# Side-chain changes in an antibody Fv modelled against LpoB

The target was penicillin-binding protein activator LpoB from Desulfonatronovibrio: MKKYFAPLLFIACLFLASCGYNFAGSSPINMPEDKRHLFISQLINPTQEAWLEPYLRSNVRDEFTRRGQVNWVNQDQADALMQIEVIQFRTSDSQTGARDRTVRSTVTLNMEVKIVSASTGEVIWSSGSVSGRSSYFLQTEDRSMPGAYGPEHRKAAQDAADQAITRIADRLGDGF

The starting Fv comprised heavy-chain (HC) and light-chain (LC) variable domains: VH: EVQLVESGGGLIQPGGSLRLSCAASGLTLKGNIMSWVRQAPGKGLEWVSVLRPSGSTFYAGSVKGRFTISRDNSKNTLYLQMNSLRAEDTAVYYCARNSHDIPFDVWGQGTTVTVSS VL: DIQMTQSPSSLSASVGDRVTITCRASQSDDDGLNWYQQKPGKAPKLLIYAASTLQSGVPSRFSGSGSGTDFTLTISSLQPEDFATYYCQQLDFDFQATFGPGTKVDIK

Numbering is sequential along each chain, and residues without an HC or LC label belong to LpoB. The site lay mostly on strands, bordered by a loop carrying P46 and T47. HC R52 and HC S54 faced the acidic E85, with HC R52 also reaching E112. The CDR3 loops of both chains lay along I87 to R90, and LC CDR1 faced the basic R90 and R133.

Structures and outcomes were computed rather than measured, with binding judged by how a structure prediction model rated each interface. Each round altered the baseline, meaning the best design up to that point.

## Round 1: HC H100M

HC H100M was predicted to diminish binding sharply and was discarded. In CDR3, the histidine had rested against P46 and T47 and hydrogen-bonded to the backbone of F89 through both its main chain and its side chain. The methionine variant could not be placed reliably, so its contacts were unknown. A flexible chain may have been a poor substitute for the flat ring.

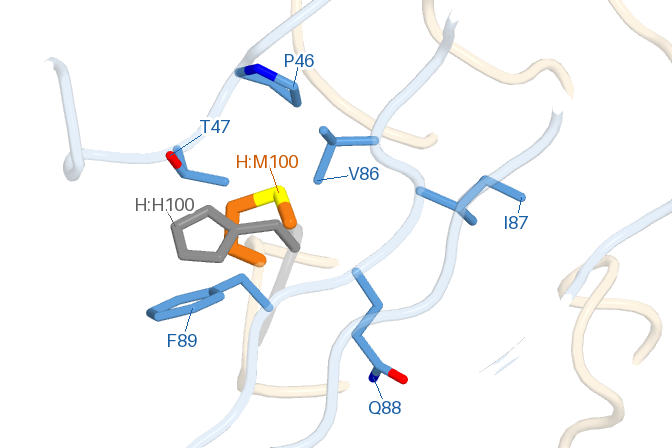
HC H100M is shown with LpoB P46, T47 and V86 to F89, with the old side chain gray, the new one orange and target residues blue. Only one of the repeated predictions is pictured each time, with dashes for its possible hydrogen bonds; a bond that most other predictions lack is treated as absent in the text.

## Round 2: HC N98S

HC N98S was superior by the score and entered the baseline. Neither asparagine nor serine made a persistent contact with LpoB from this CDR3 position, so the contacts did not explain the gain. An indirect effect on loop shape was possible.

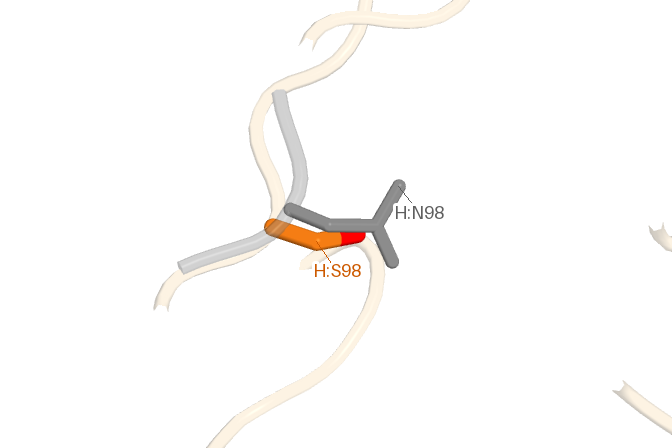
HC N98S is shown with no LpoB residue near enough to be drawn.

## Round 3: LC D94S

LC D94S left predicted binding about the same and was not kept. Serine preserved the hydrogen bond that this CDR3 aspartate had made to S129, suggesting that the charge was dispensable. Elsewhere, LC D31 gained a hydrogen bond to T108, while LC F95 lost its contact with I87.

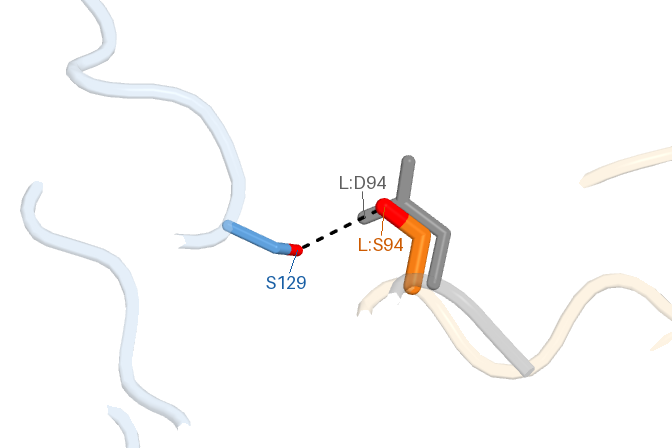
LC D94S is shown beside LpoB S129.

## Round 4: HC H100Y

With HC H100Y, the predicted stability of the complex hardly moved, and histidine stayed. Tyrosine lay against P46, T47 and F89 as histidine had, and kept the main-chain hydrogen bond with F89. The side-chain bond to that backbone disappeared without evident cost, implying that ring packing mattered more.

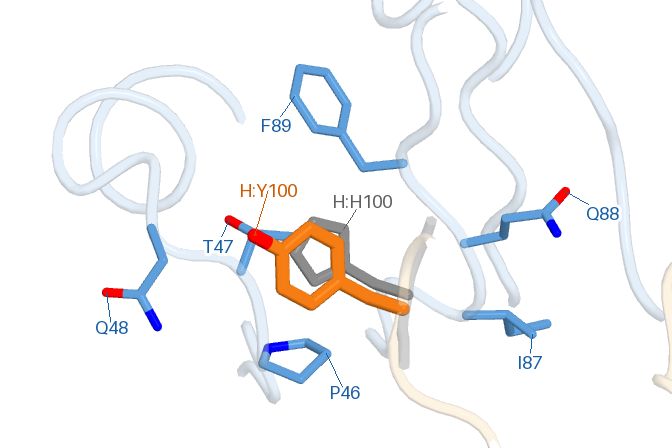
HC H100Y is shown among LpoB P46 to Q48 and I87 to F89.

## Round 5: LC F95M

LC F95M was predicted to stabilize the complex and was carried forward. In the baseline, this CDR3 phenylalanine had leaned on I87 alone, whereas methionine reached Q88 as well. Its pliable nonpolar chain may have followed the strand surface better than a rigid ring. The gain came even though LC D94 now sat near the similarly charged E112.

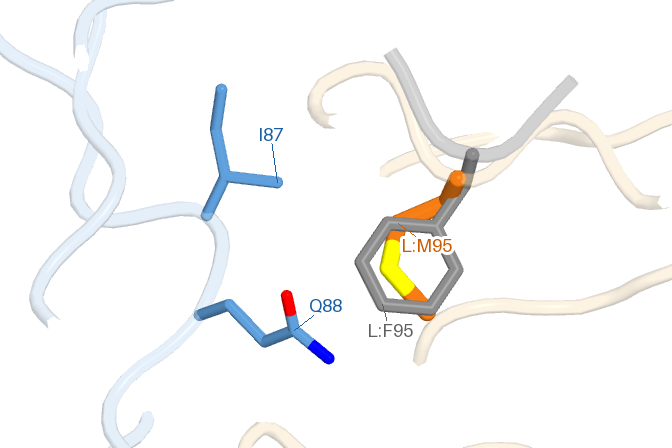
LC F95M is shown next to LpoB I87 and Q88.

## Round 6: HC H100D

By the score, HC H100D was far inferior, and the baseline stood. Aspartate still touched T47 but gave up the packing with P46 and F89 and the main-chain bond to F89. A new hydrogen bond from the LC F93 backbone to S129 did not compensate. The short, charged side chain probably suited this uncharged patch poorly.

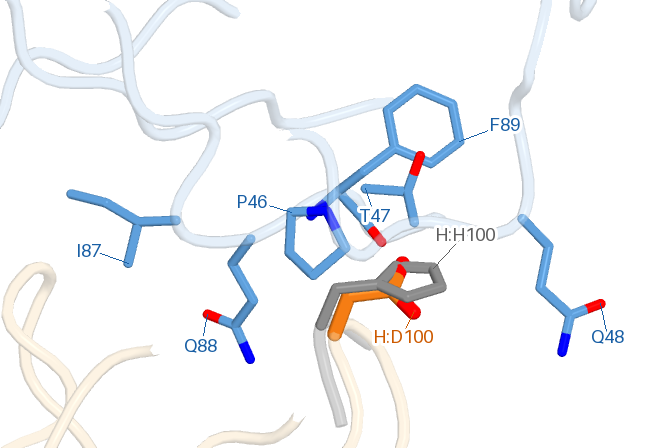
HC H100D is shown with LpoB P46 to Q48 and I87 to F89.

## Round 7: LC D31P

LC D31P made no appreciable difference to predicted binding and was set aside. Proline kept the hydrogen bond from the CDR1 backbone to R90 but removed the salt bridges to R90 and R133. Either those bridges contributed little, or a stiffer loop offset their loss.

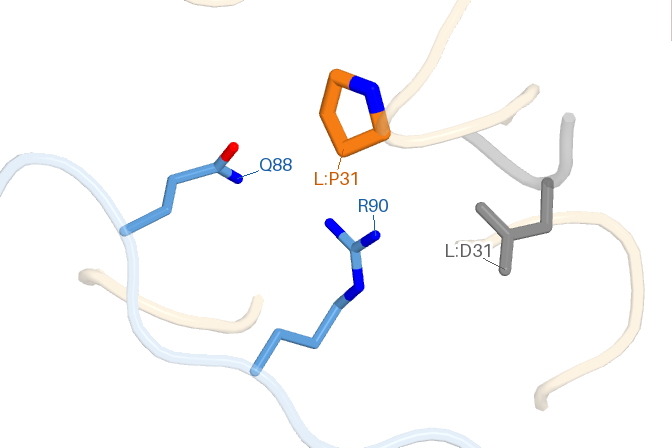
LC D31P is shown near LpoB Q88 and R90, with the old binder laid onto the new pose.

## Round 8: HC S56T

HC S56T was level with the baseline by the score, so serine remained. Both residues hydrogen-bonded from CDR2 to K114, and threonine's extra methyl group apparently added nothing useful.

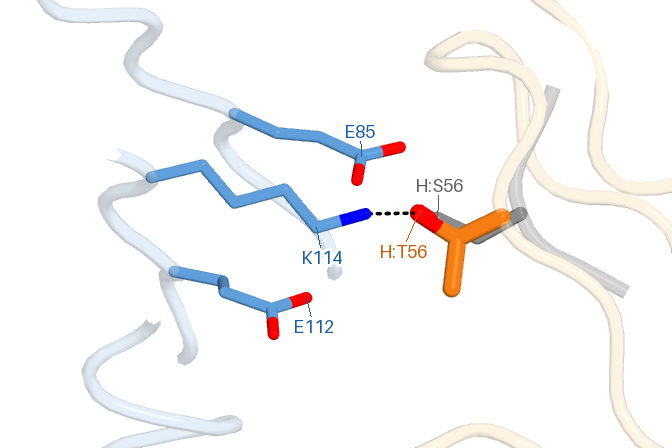
HC S56T is shown alongside LpoB E85, E112 and K114.

## Round 9: HC H100L

HC H100L was predicted to destabilize the complex severely and was dropped. Leucine covered P46 and T47 but lost both the packing and the main-chain bond with F89. LC D94 no longer sat close to E112, yet this did not rescue the variant. Taken with the methionine, aspartate and tyrosine results, the loss suggested that an aromatic ring held the loop against F89 in a way that hydrophobicity alone could not.

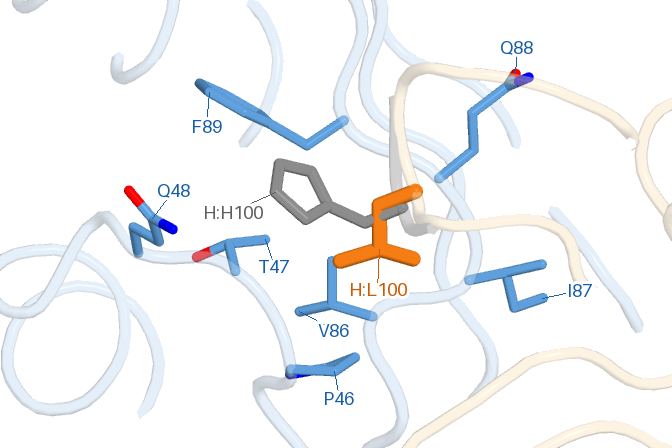
HC H100L is shown among LpoB P46 to Q48 and V86 to F89.

## Round 10: HC D101L

Predicted binding was greatly diminished by HC D101L, which was rejected. The CDR3 aspartate had lain against R90, and the leucine variant gave no trustworthy arrangement for comparison. An acidic group may have suited the neighbouring arginine or supported the loop, although no salt bridge was seen.

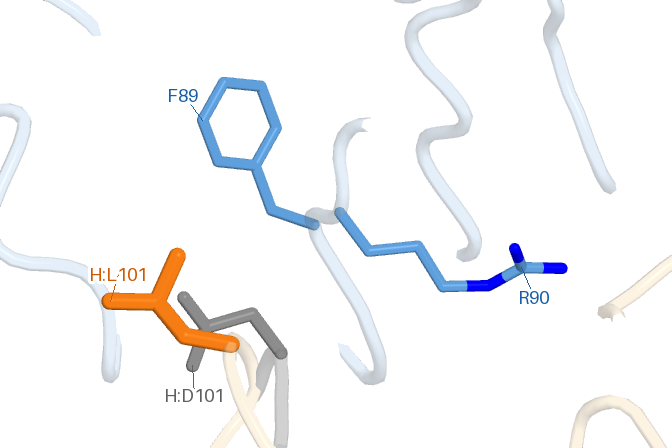
HC D101L is shown near LpoB F89 and R90, with the variant laid onto the baseline pose.

## Round 11: HC P53I

HC P53I was predicted to boost binding and joined the baseline. Proline had only grazed I44 and E85 from CDR2, while isoleucine settled against I44 and P46. The branched side chain probably buried nonpolar surface that proline had left uncovered.

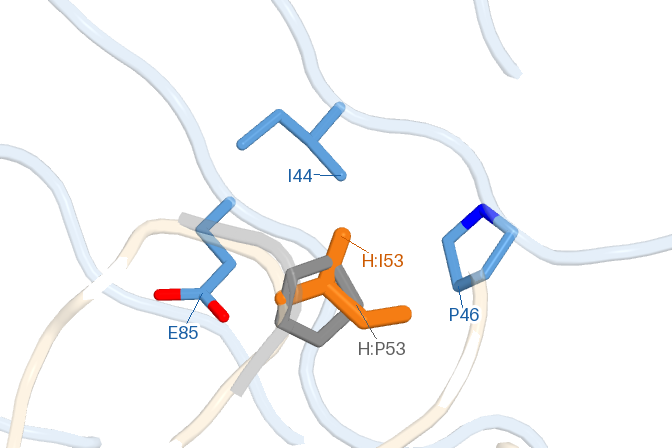
HC P53I is shown with LpoB I44, P46 and E85.

## Round 12: LC D94S

Applied to the updated baseline, LC D94S was again neutral by the score and was not adopted. Serine kept the hydrogen bond to S129 and removed the negative charge beside E112. HC R52 also gained a hydrogen bond to S129, and LC F93 came to rest against that residue. These seemingly helpful adjustments brought no clear benefit.

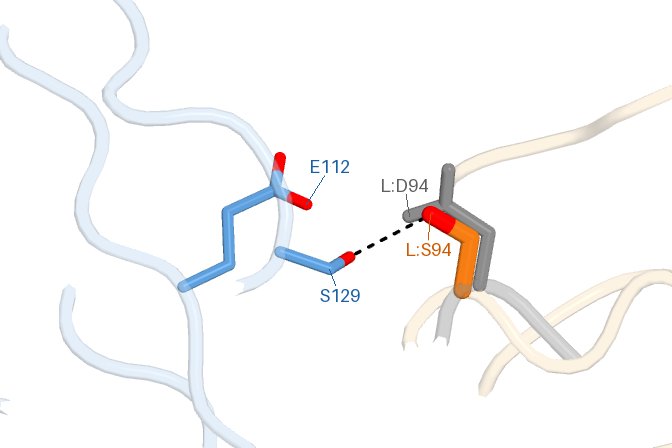
LC D94S is shown beside LpoB E112 and S129.

## Round 13: LC D94L

LC D94L was predicted to destabilize the complex markedly, and aspartate was retained. No dependable binding geometry emerged for the variant. Like serine, leucine removed the charge near E112, but its side chain could not hydrogen-bond to S129. The position therefore appeared to need polarity, small size or both.

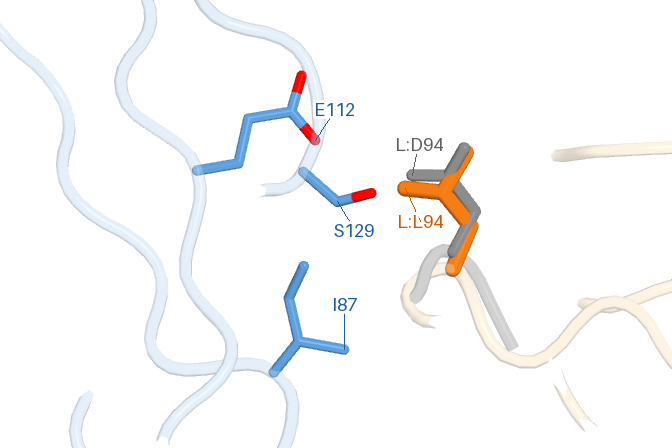
LC D94L is shown near LpoB I87, E112 and S129, with the variant laid onto the baseline pose.

## Round 14: LC D30E

Predicted binding was essentially unchanged by LC D30E, and the change was not kept. The CDR1 aspartate had formed a salt bridge with R133, which the longer glutamate merely brushed. LC D31 also lost its hydrogen bond to T108. As in round 7, the exact charge pairing in this loop seemed to matter little.

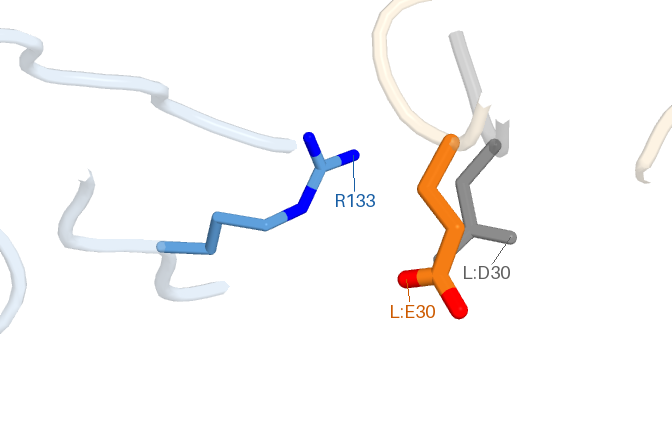
LC D30E is shown next to LpoB R133.

## The design with HC P53I + HC N98S + LC F95M

The best design carried HC P53I + HC N98S + LC F95M. It was far superior to the start by the score, and its interface was predicted with confidence.

Its sequence was: VH: EVQLVESGGGLIQPGGSLRLSCAASGLTLKGNIMSWVRQAPGKGLEWVSVLRISGSTFYAGSVKGRFTISRDNSKNTLYLQMNSLRAEDTAVYYCARSSHDIPFDVWGQGTTVTVSS VL: DIQMTQSPSSLSASVGDRVTITCRASQSDDDGLNWYQQKPGKAPKLLIYAASTLQSGVPSRFSGSGSGTDFTLTISSLQPEDFATYYCQQLDFDMQATFGPGTKVDIK

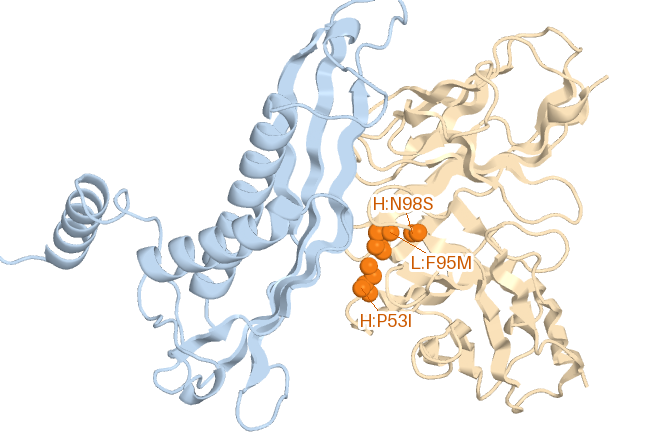
The whole final complex is shown with LpoB pale blue, the Fv pale orange and the side chains that differ from the start as orange spheres.

## What the predictions favored

The predictions favored an aromatic ring at HC 100, either histidine or tyrosine, covering P46 and T47 while the main chain bonded to F89. They also favored nonpolar side chains fitted to the surface: isoleucine at HC 53 against I44 and P46, and methionine at LC 95 against I87 and Q88. Serine was preferred to asparagine at HC 98 despite having no lasting target contact.

Among polar positions, the models supported aspartate at HC 101 beside R90 and a small hydrogen-bonding residue at LC 94 facing S129. Serine or threonine served at HC 56, and LC 30 and LC 31 each tolerated losing their salt bridging. HC R52 paired with E85 and E112, HC S54 bonded to E85, and LC F93 covered N110 and S131, but these positions were never varied. The changes to avoid, by these predictions, were methionine, leucine or aspartate at HC 100, and leucine at HC 101 or LC 94.